# Fitting a nanobody loop to an archaeal PqqD family protein

An exposed β-strand offers backbone hydrogen bonds to any chain that can lie beside it, while nonpolar surfaces demand side chains of matching shape. The site on this target, an archaeal PqqD family protein, posed both problems to a single nanobody loop. Effects on binding were inferred from computed models of the complex, so neither structures nor outcomes were measured.

Target sequence: MELEKLYKKGNVARAEDGSLLLVNDDKVAYSVNEVVIMIWDVCNGISFKELVNVIASSSGEDTAQLKPALEGLINEMVEAKLIEIR

Starting nanobody: QVQLQESGGGLVQAGGSLRLSCAASGIAIIGNIVAWYRQTPGKQRERIAIIFIDGTINYVDSVKGRFTISRDDAKNTMYLQMNSLIPEDTAVYYCNLQKPLTSITAIFWGRGTQVTVSS

Co-folded model of the target and the binder:
């Protein structure tokens, strides 16, 4: 559980209108903001607990409120094949 | 796998009409955003018509009153009725499906269909 690691998948791209995309290995594009890209980019073999701590440190937000929001985002990104859990 | 397949494009005389269809497979269009875009060579792809999740419809000014976007959720198909066509409407037309999740939005494109309006 706490030993599971998060690995980012896919690549960053920009749409023609300048909006940010993450494109998974199946070539499905997802519209994202810069915060989502930053969170995705730090997933280089860290646990979810480590992710929460990194984001809490940089944002100053309370970990109790931050944790469910990050869990929701990570679950969406795993379903989108933009994050892999190992 | 998600596929969007356009049909109904072709050559038409100015003043004529065409109806484009876009059949979706691997994803339902119900509950999602549907749109039509077009692109001429050397220009950015332009959104010309959209149906938002709440049913609100928007058109760019150049097609208002002439084009009508619609959807048939039971057939999993979106449409673009194009009337009073002018040569400036010549473009590749793409259907577009956007599935909003909580934090990210999945974006799907059709392969495009050529519409050519002759004078």
């Amino acid at each position: 559980m706490e030993l599971e690691k998060l690995y980012k998948k896919g690549n960053v791209a920009r749409a023609e209108d300048g909006s940010l995309l993450l494109v998974n290995d199946d070539k499905v594009a997802y519209s994202v903001n810069e915060v989502v890209i930053m969170i995705w980019d730090v997933c280089n073999g860290i646990s979810f607990k480590e992710l929460v701590n990194v984001i809490a440190s940089s944002s100053g937000e309370d970990t109790a409120q931050l944790k469910p929001a990050l869990e929701g985002l990570i679950n969406e990104m795993v379903e989108a094949k933009l994050i892999e859990i190992r | 796998q998600v596929q969007l397949q356009e049909s109904g494009g072709g050559l038409v005389q100015a003043g004529g009409s065409l109806r484009l269809s876009c059949a979706a497979s691997g994803i339902a269009i119900i509950g999602n955003i549907v749109a039509w875009y077009r692109q001429t060579p050397g220009k950015q792809r332009e959104r010309i018509a959209i149906i938002f999740i709440d049913g609100t419809i928007n058109y760019v000014d150049s097609v208002k009153g002439r084009f009508t976007i619609s959807r048939d959720d039971a057939k999993n198909t979106m449409y673009l009725q194009m009337n009073s066509l002018i040569p400036e409407d010549t473009a590749v037309y793409y259907c577009n499906l956007q599935k909003p999740l909580t934090s990210i939005t999945a974006i799907f494109w059709g392969r495009g269909t050529q519409v050519t309006v002759s004078s």

Residues are numbered sequentially along each chain, without an antibody numbering scheme. In the starting model, the nanobody's CDR3 residues 101–108 ran from the target's helical E76 along its strand at V28–S31, while framework residues Q44 and R45 hydrogen-bonded to the target's E16. Every substitution lay in CDR3 and was made on the template, meaning the best design so far.

## 1. I104T

The binder's I104 rested against the target's Y30, V32 and E76. The I104T variant was dropped, as it was predicted to bind far worse. No reliable pose emerged. Threonine is shorter and carries a hydroxyl, so it probably served this largely nonpolar spot poorly.

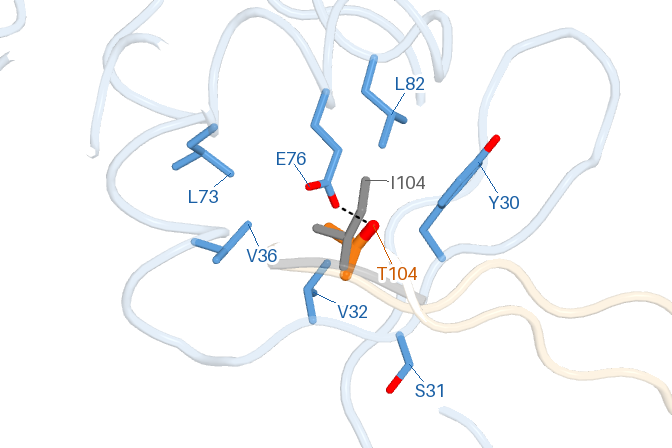
I104T near target Y30, V32 and E76, with the old side chain gray, the new one orange and target residues blue. Here and below, any dashes link polar atoms that lie close in one sampled model; the text counts only contacts that most of the models share.

## 2. A106V

The binder's A106 lay against the ring of target Y30. For A106V, the predicted call was sharply reduced binding. The complex could not be modelled with confidence, which suggested that there was little room for more than alanine's methyl group.

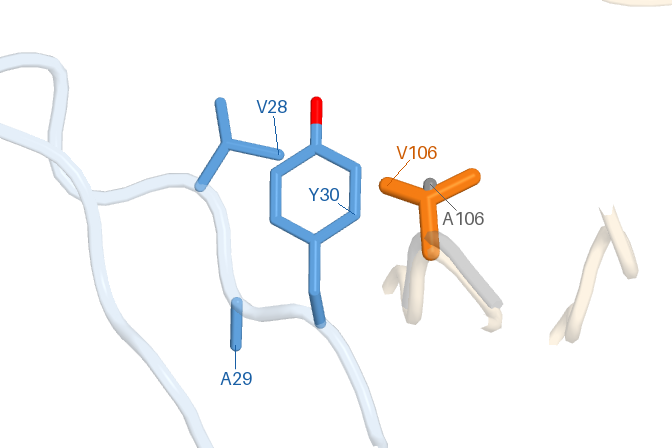
A106V beside target V28, A29 and Y30.

## 3. I104V

I104V removed one carbon from the isoleucine touching target Y30, V32 and E76. Binding would probably be severely compromised by this change. Again there was no dependable pose. Since valine is nonpolar, the hydroxyl alone was unlikely to explain the threonine result; both residues may have lacked reach.

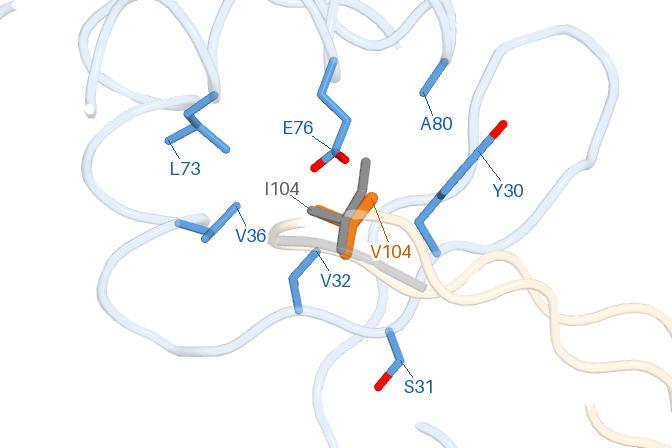
I104V near target Y30, V32, L73 and E76.

## 4. S103F

The binder's S103 engaged the target only through a backbone hydrogen bond to E76. The S103F variant was a keeper, predicted to bind far better, and became the template.

Phenylalanine retained that bond and settled against A69, G72, L73 and E76 on the target helix, while the neighboring I104 gained a backbone hydrogen bond to E76. Glycine and alanine leave a shallow hollow on a helix, and the ring probably buried nonpolar surface that serine had left uncovered.

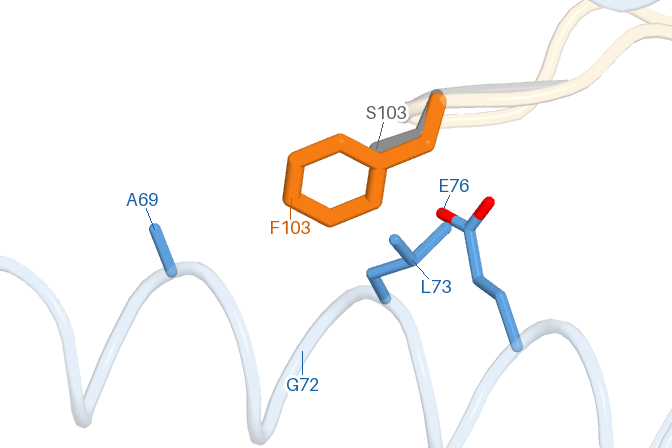
S103F with target A69, G72, L73 and E76.

## 5. I104Y

In the S103F template, I104 touched target Y30 and V32 and hydrogen-bonded to E76 through its backbone. Replacing it with tyrosine was predicted to reduce binding greatly. No convincing pose was found. Extra size was evidently not enough, and a rigid ring with a polar tip may not have fitted.

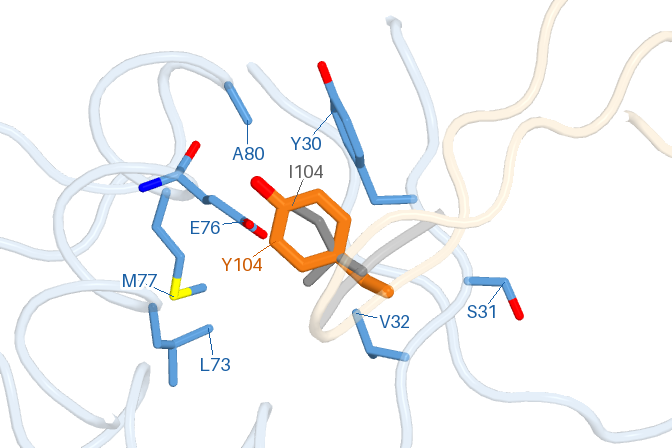
I104Y near target Y30, V32, E76 and M77.

## 6. A106W

A106W put the largest side chain in place of the alanine next to target Y30. Binding would be expected to suffer badly. Tryptophan still met Y30 and also reached the target's E79, yet the added contact did not compensate. As with valine, bulk here may have kept the loop from seating closely.

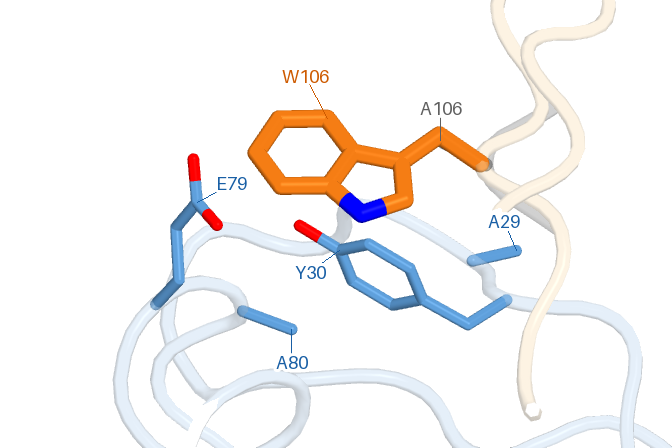
A106W with target Y30, E79 and A80.

## 7. I107F

The binder's I107 formed a backbone-to-backbone hydrogen bond with target A29 and leaned on S31. The I107F variant was discarded, with much weaker predicted binding. Both interactions survived, but the binder's F108 lost touch with target V28. The ring may have displaced this end of the loop.

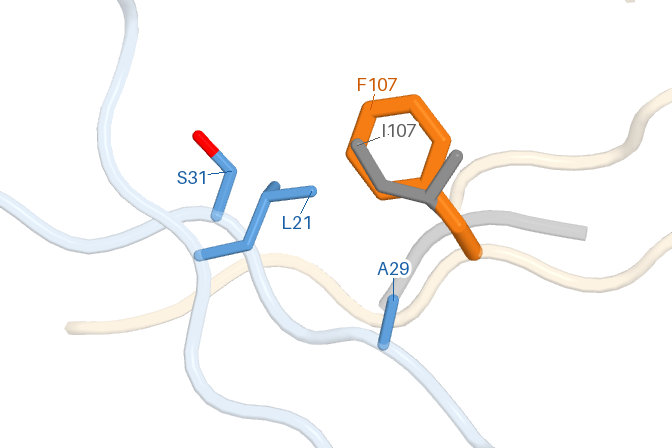
I107F with target L21, A29 and S31.

## 8. I104M

I104M offered an unbranched chain in place of the isoleucine that contacted target Y30 and V32 and bonded to E76. The predicted call was enhanced binding, and the template now carried both S103F and I104M.

Methionine kept those interactions and added side-chain contact with target V36, E76, M77 and L82. Elsewhere, binder L101 gained contact with Y30, and T102 lost a hydrogen bond to E76 while keeping its backbone one. The pocket was probably deep and narrow: flexible methionine could thread into it, whereas threonine and valine fell short and tyrosine was too broad.

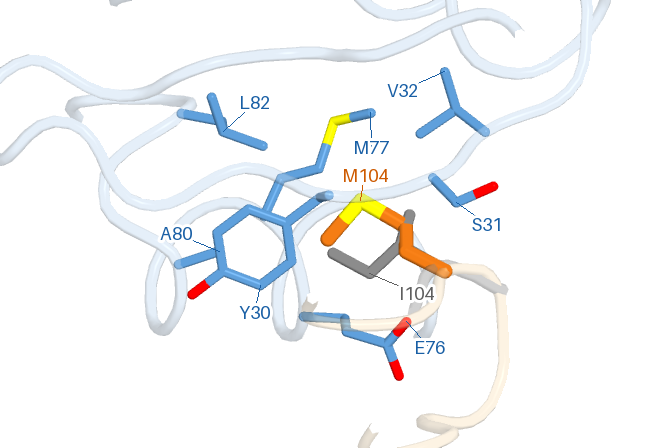
I104M with target Y30, V32, E76, M77 and L82.

## 9. I107P

I107P altered the residue that paired with the backbone of target A29 and touched S31. Binding would probably be heavily compromised. The nanobody adopted a different pose, in which proline made no lasting contact with the target. Proline lacks an amide hydrogen and constrains the backbone, either of which could have broken the strand pairing.

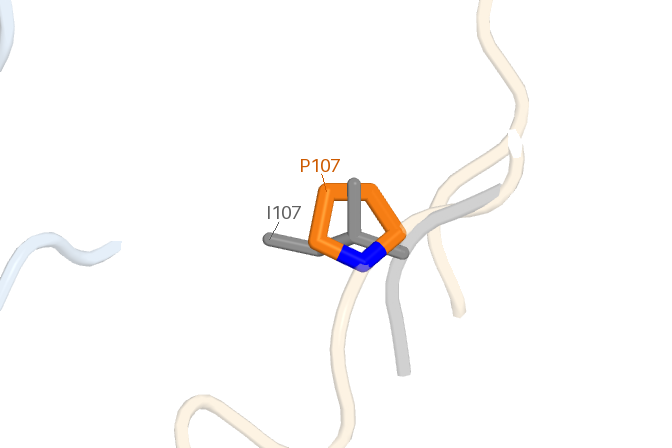
I107P, with the old binder laid onto the new pose and no target residue close enough to draw.

## 10. I107T

Threonine preserved the β-branching of I107, the partner of target A29 and S31, in a smaller, polar form. The I107T variant was dropped, predicted to bind far worse. The backbone bond to A29 remained but the contact with S31 disappeared, suggesting that strand pairing also needed side-chain support.

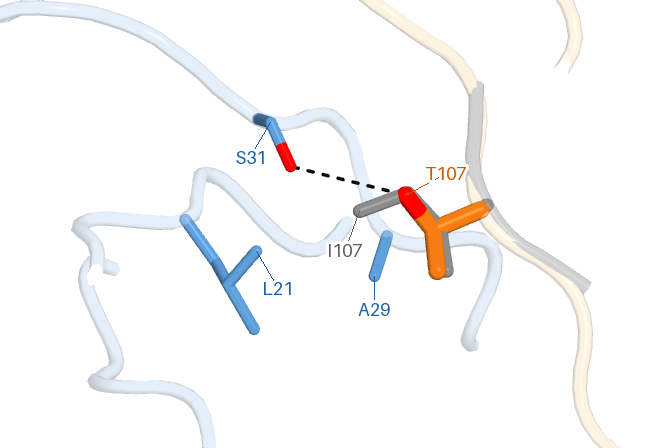
I107T with target L21, A29 and S31.

## 11. L101E

The binder's L101 lay against target Y30 and E76. L101E was predicted to do essentially nothing to binding, and the template stood. Glutamate kept only the E76 contact. Tolerance of an acid beside another acid suggested a position fairly open to solvent.

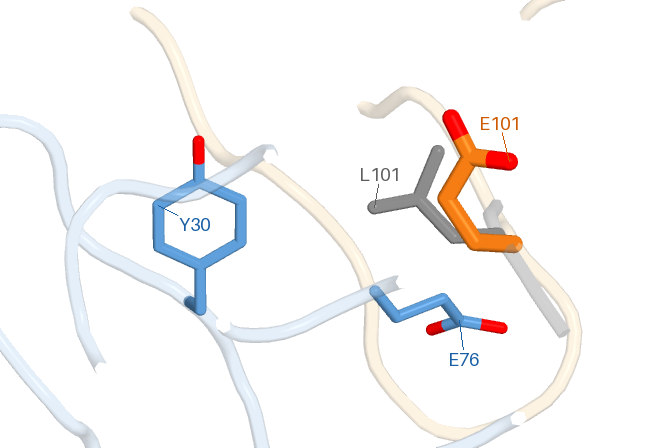
L101E beside target Y30 and E76.

## 12. T105I

The binder's T105 shared a backbone-to-backbone hydrogen bond with target S31. With T105I, binding would probably be about the same, so threonine stayed. The bond persisted and no new contact appeared. The hydroxyl seemed dispensable, at least when another β-branched residue took over.

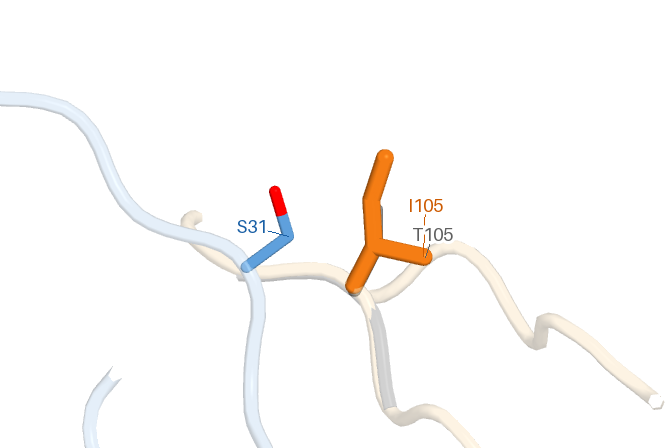
T105I beside target S31.

## 13. F108E

The binder's F108 covered target V28. The F108E variant was set aside, as it was predicted to bind worse. Glutamate only grazed V28, and a charged group was probably a poor replacement for a ring shielding a nonpolar side chain.

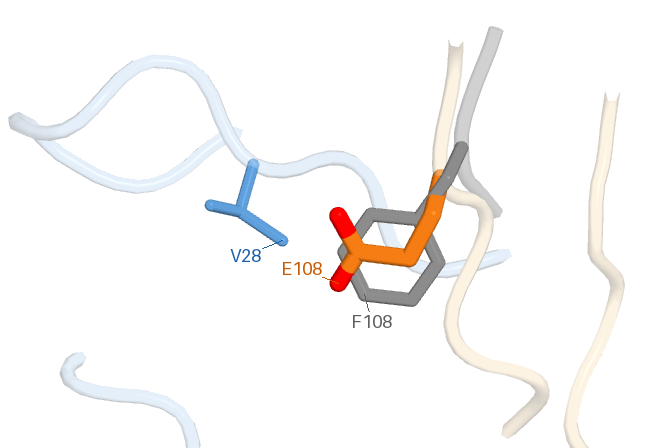
F108E beside target V28.

## 14. L101I

L101I moved the branch point of the leucine touching target Y30 and E76. The predicted call was no appreciable change, and the template was retained. Isoleucine kept both contacts, consistent with a position that made few demands on shape.

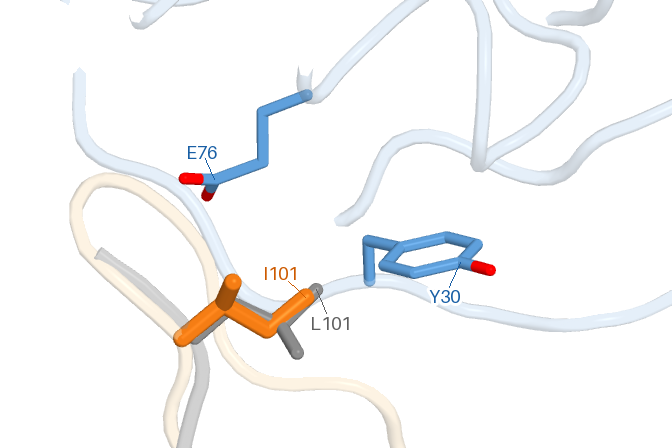
L101I beside target Y30 and E76.

## 15. L101F

L101F placed a ring where leucine met target Y30 and E76. Binding would likely be almost untouched, and leucine remained. Phenylalanine contacted only E76, while binder T102 regained its lost hydrogen bond to that residue. The Y30 contact, also absent with glutamate, apparently contributed little.

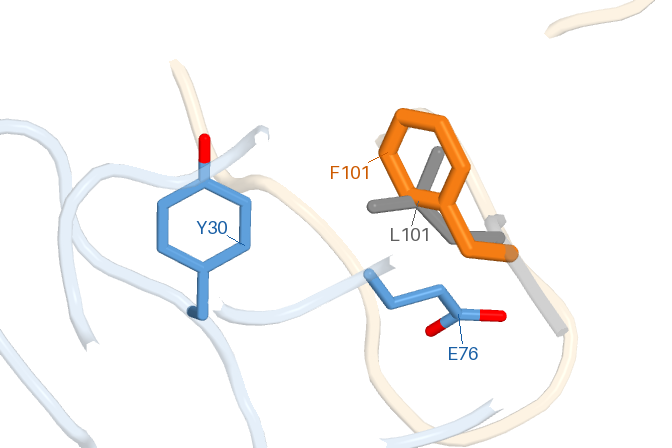
L101F beside target Y30 and E76.

## 16. T105N

T105N exchanged one polar residue for another at the position paired with the backbone of target S31. This variant was dropped for weaker predicted binding. The hydrogen bond remained, so the contacts did not explain the loss. One possibility is that threonine and isoleucine favor an extended strand more than asparagine does.

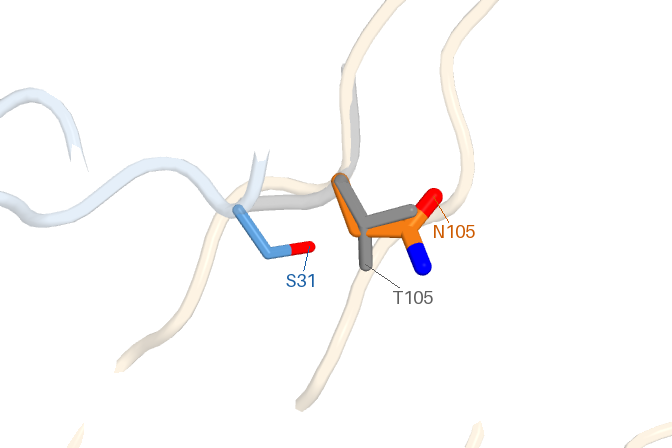
T105N beside target S31.

## 17. I107K

I107K introduced a long, charged side chain where isoleucine bonded to target A29 and touched S31. It was predicted to reduce binding, and the template was kept. Both interactions held, but binder M104 lost contact with target V36. Lysine's hydrocarbon stem may have partly imitated isoleucine, which would fit a milder loss than with phenylalanine, proline or threonine.

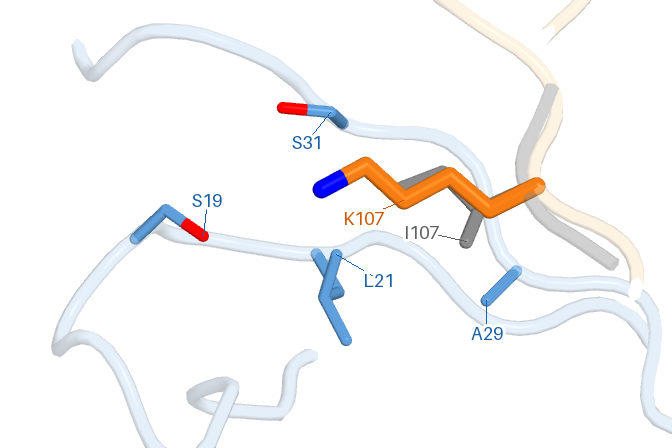
I107K with target S19, L21, A29 and S31.

## What the target wants from a binder

The best design carried S103F and I104M. It was predicted to bind far better than the starting nanobody, with a confidently modelled interface.

Final nanobody: QVQLQESGGGLVQAGGSLRLSCAASGIAIIGNIVAWYRQTPGKQRERIAIIFIDGTINYVDSVKGRFTISRDDAKNTMYLQMNSLIPEDTAVYYCNLQKPLTFMTAIFWGRGTQVTVSS

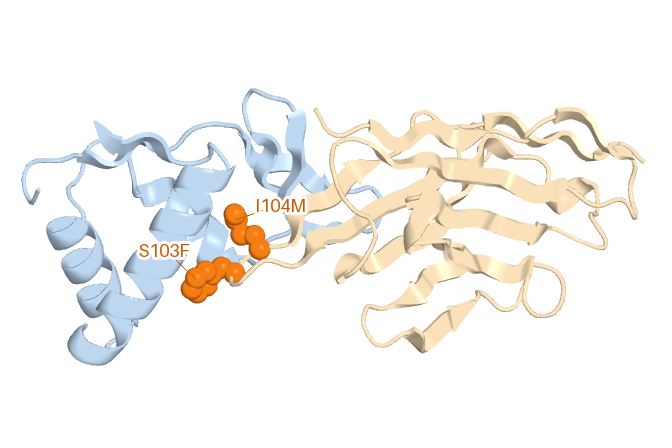
The whole final complex, with the target pale blue, the binder pale orange and the side chains that differ from the start as orange spheres.

The predictions favored two hydrophobic anchors in the binder: an aromatic ring at 103, over the target helix around G72, and a long, flexible side chain at 104, reaching toward target V36, M77 and L82. The backbone of binder residues 102–104 hydrogen-bonded to target E76. The framework bonds from Q44 and R45 to target E16 were also present, though their importance was untested.

Along the target strand, the models favored backbone pairing of binder 105 with S31 and 107 with A29. This went best with a β-branched residue at 105, a small alanine at 106, isoleucine at 107 and phenylalanine at 108 over target V28. Position 101 tolerated acidic, aliphatic and aromatic residues alike.

The predictions argued against short or aromatic side chains at 104, asparagine at 105, added bulk at 106, every tested replacement at 107, and an acid at 108. Extra contact was not sufficient in itself: the predicted gains came where a side chain suited the shape of a nonpolar surface and the backbone pairing stayed intact.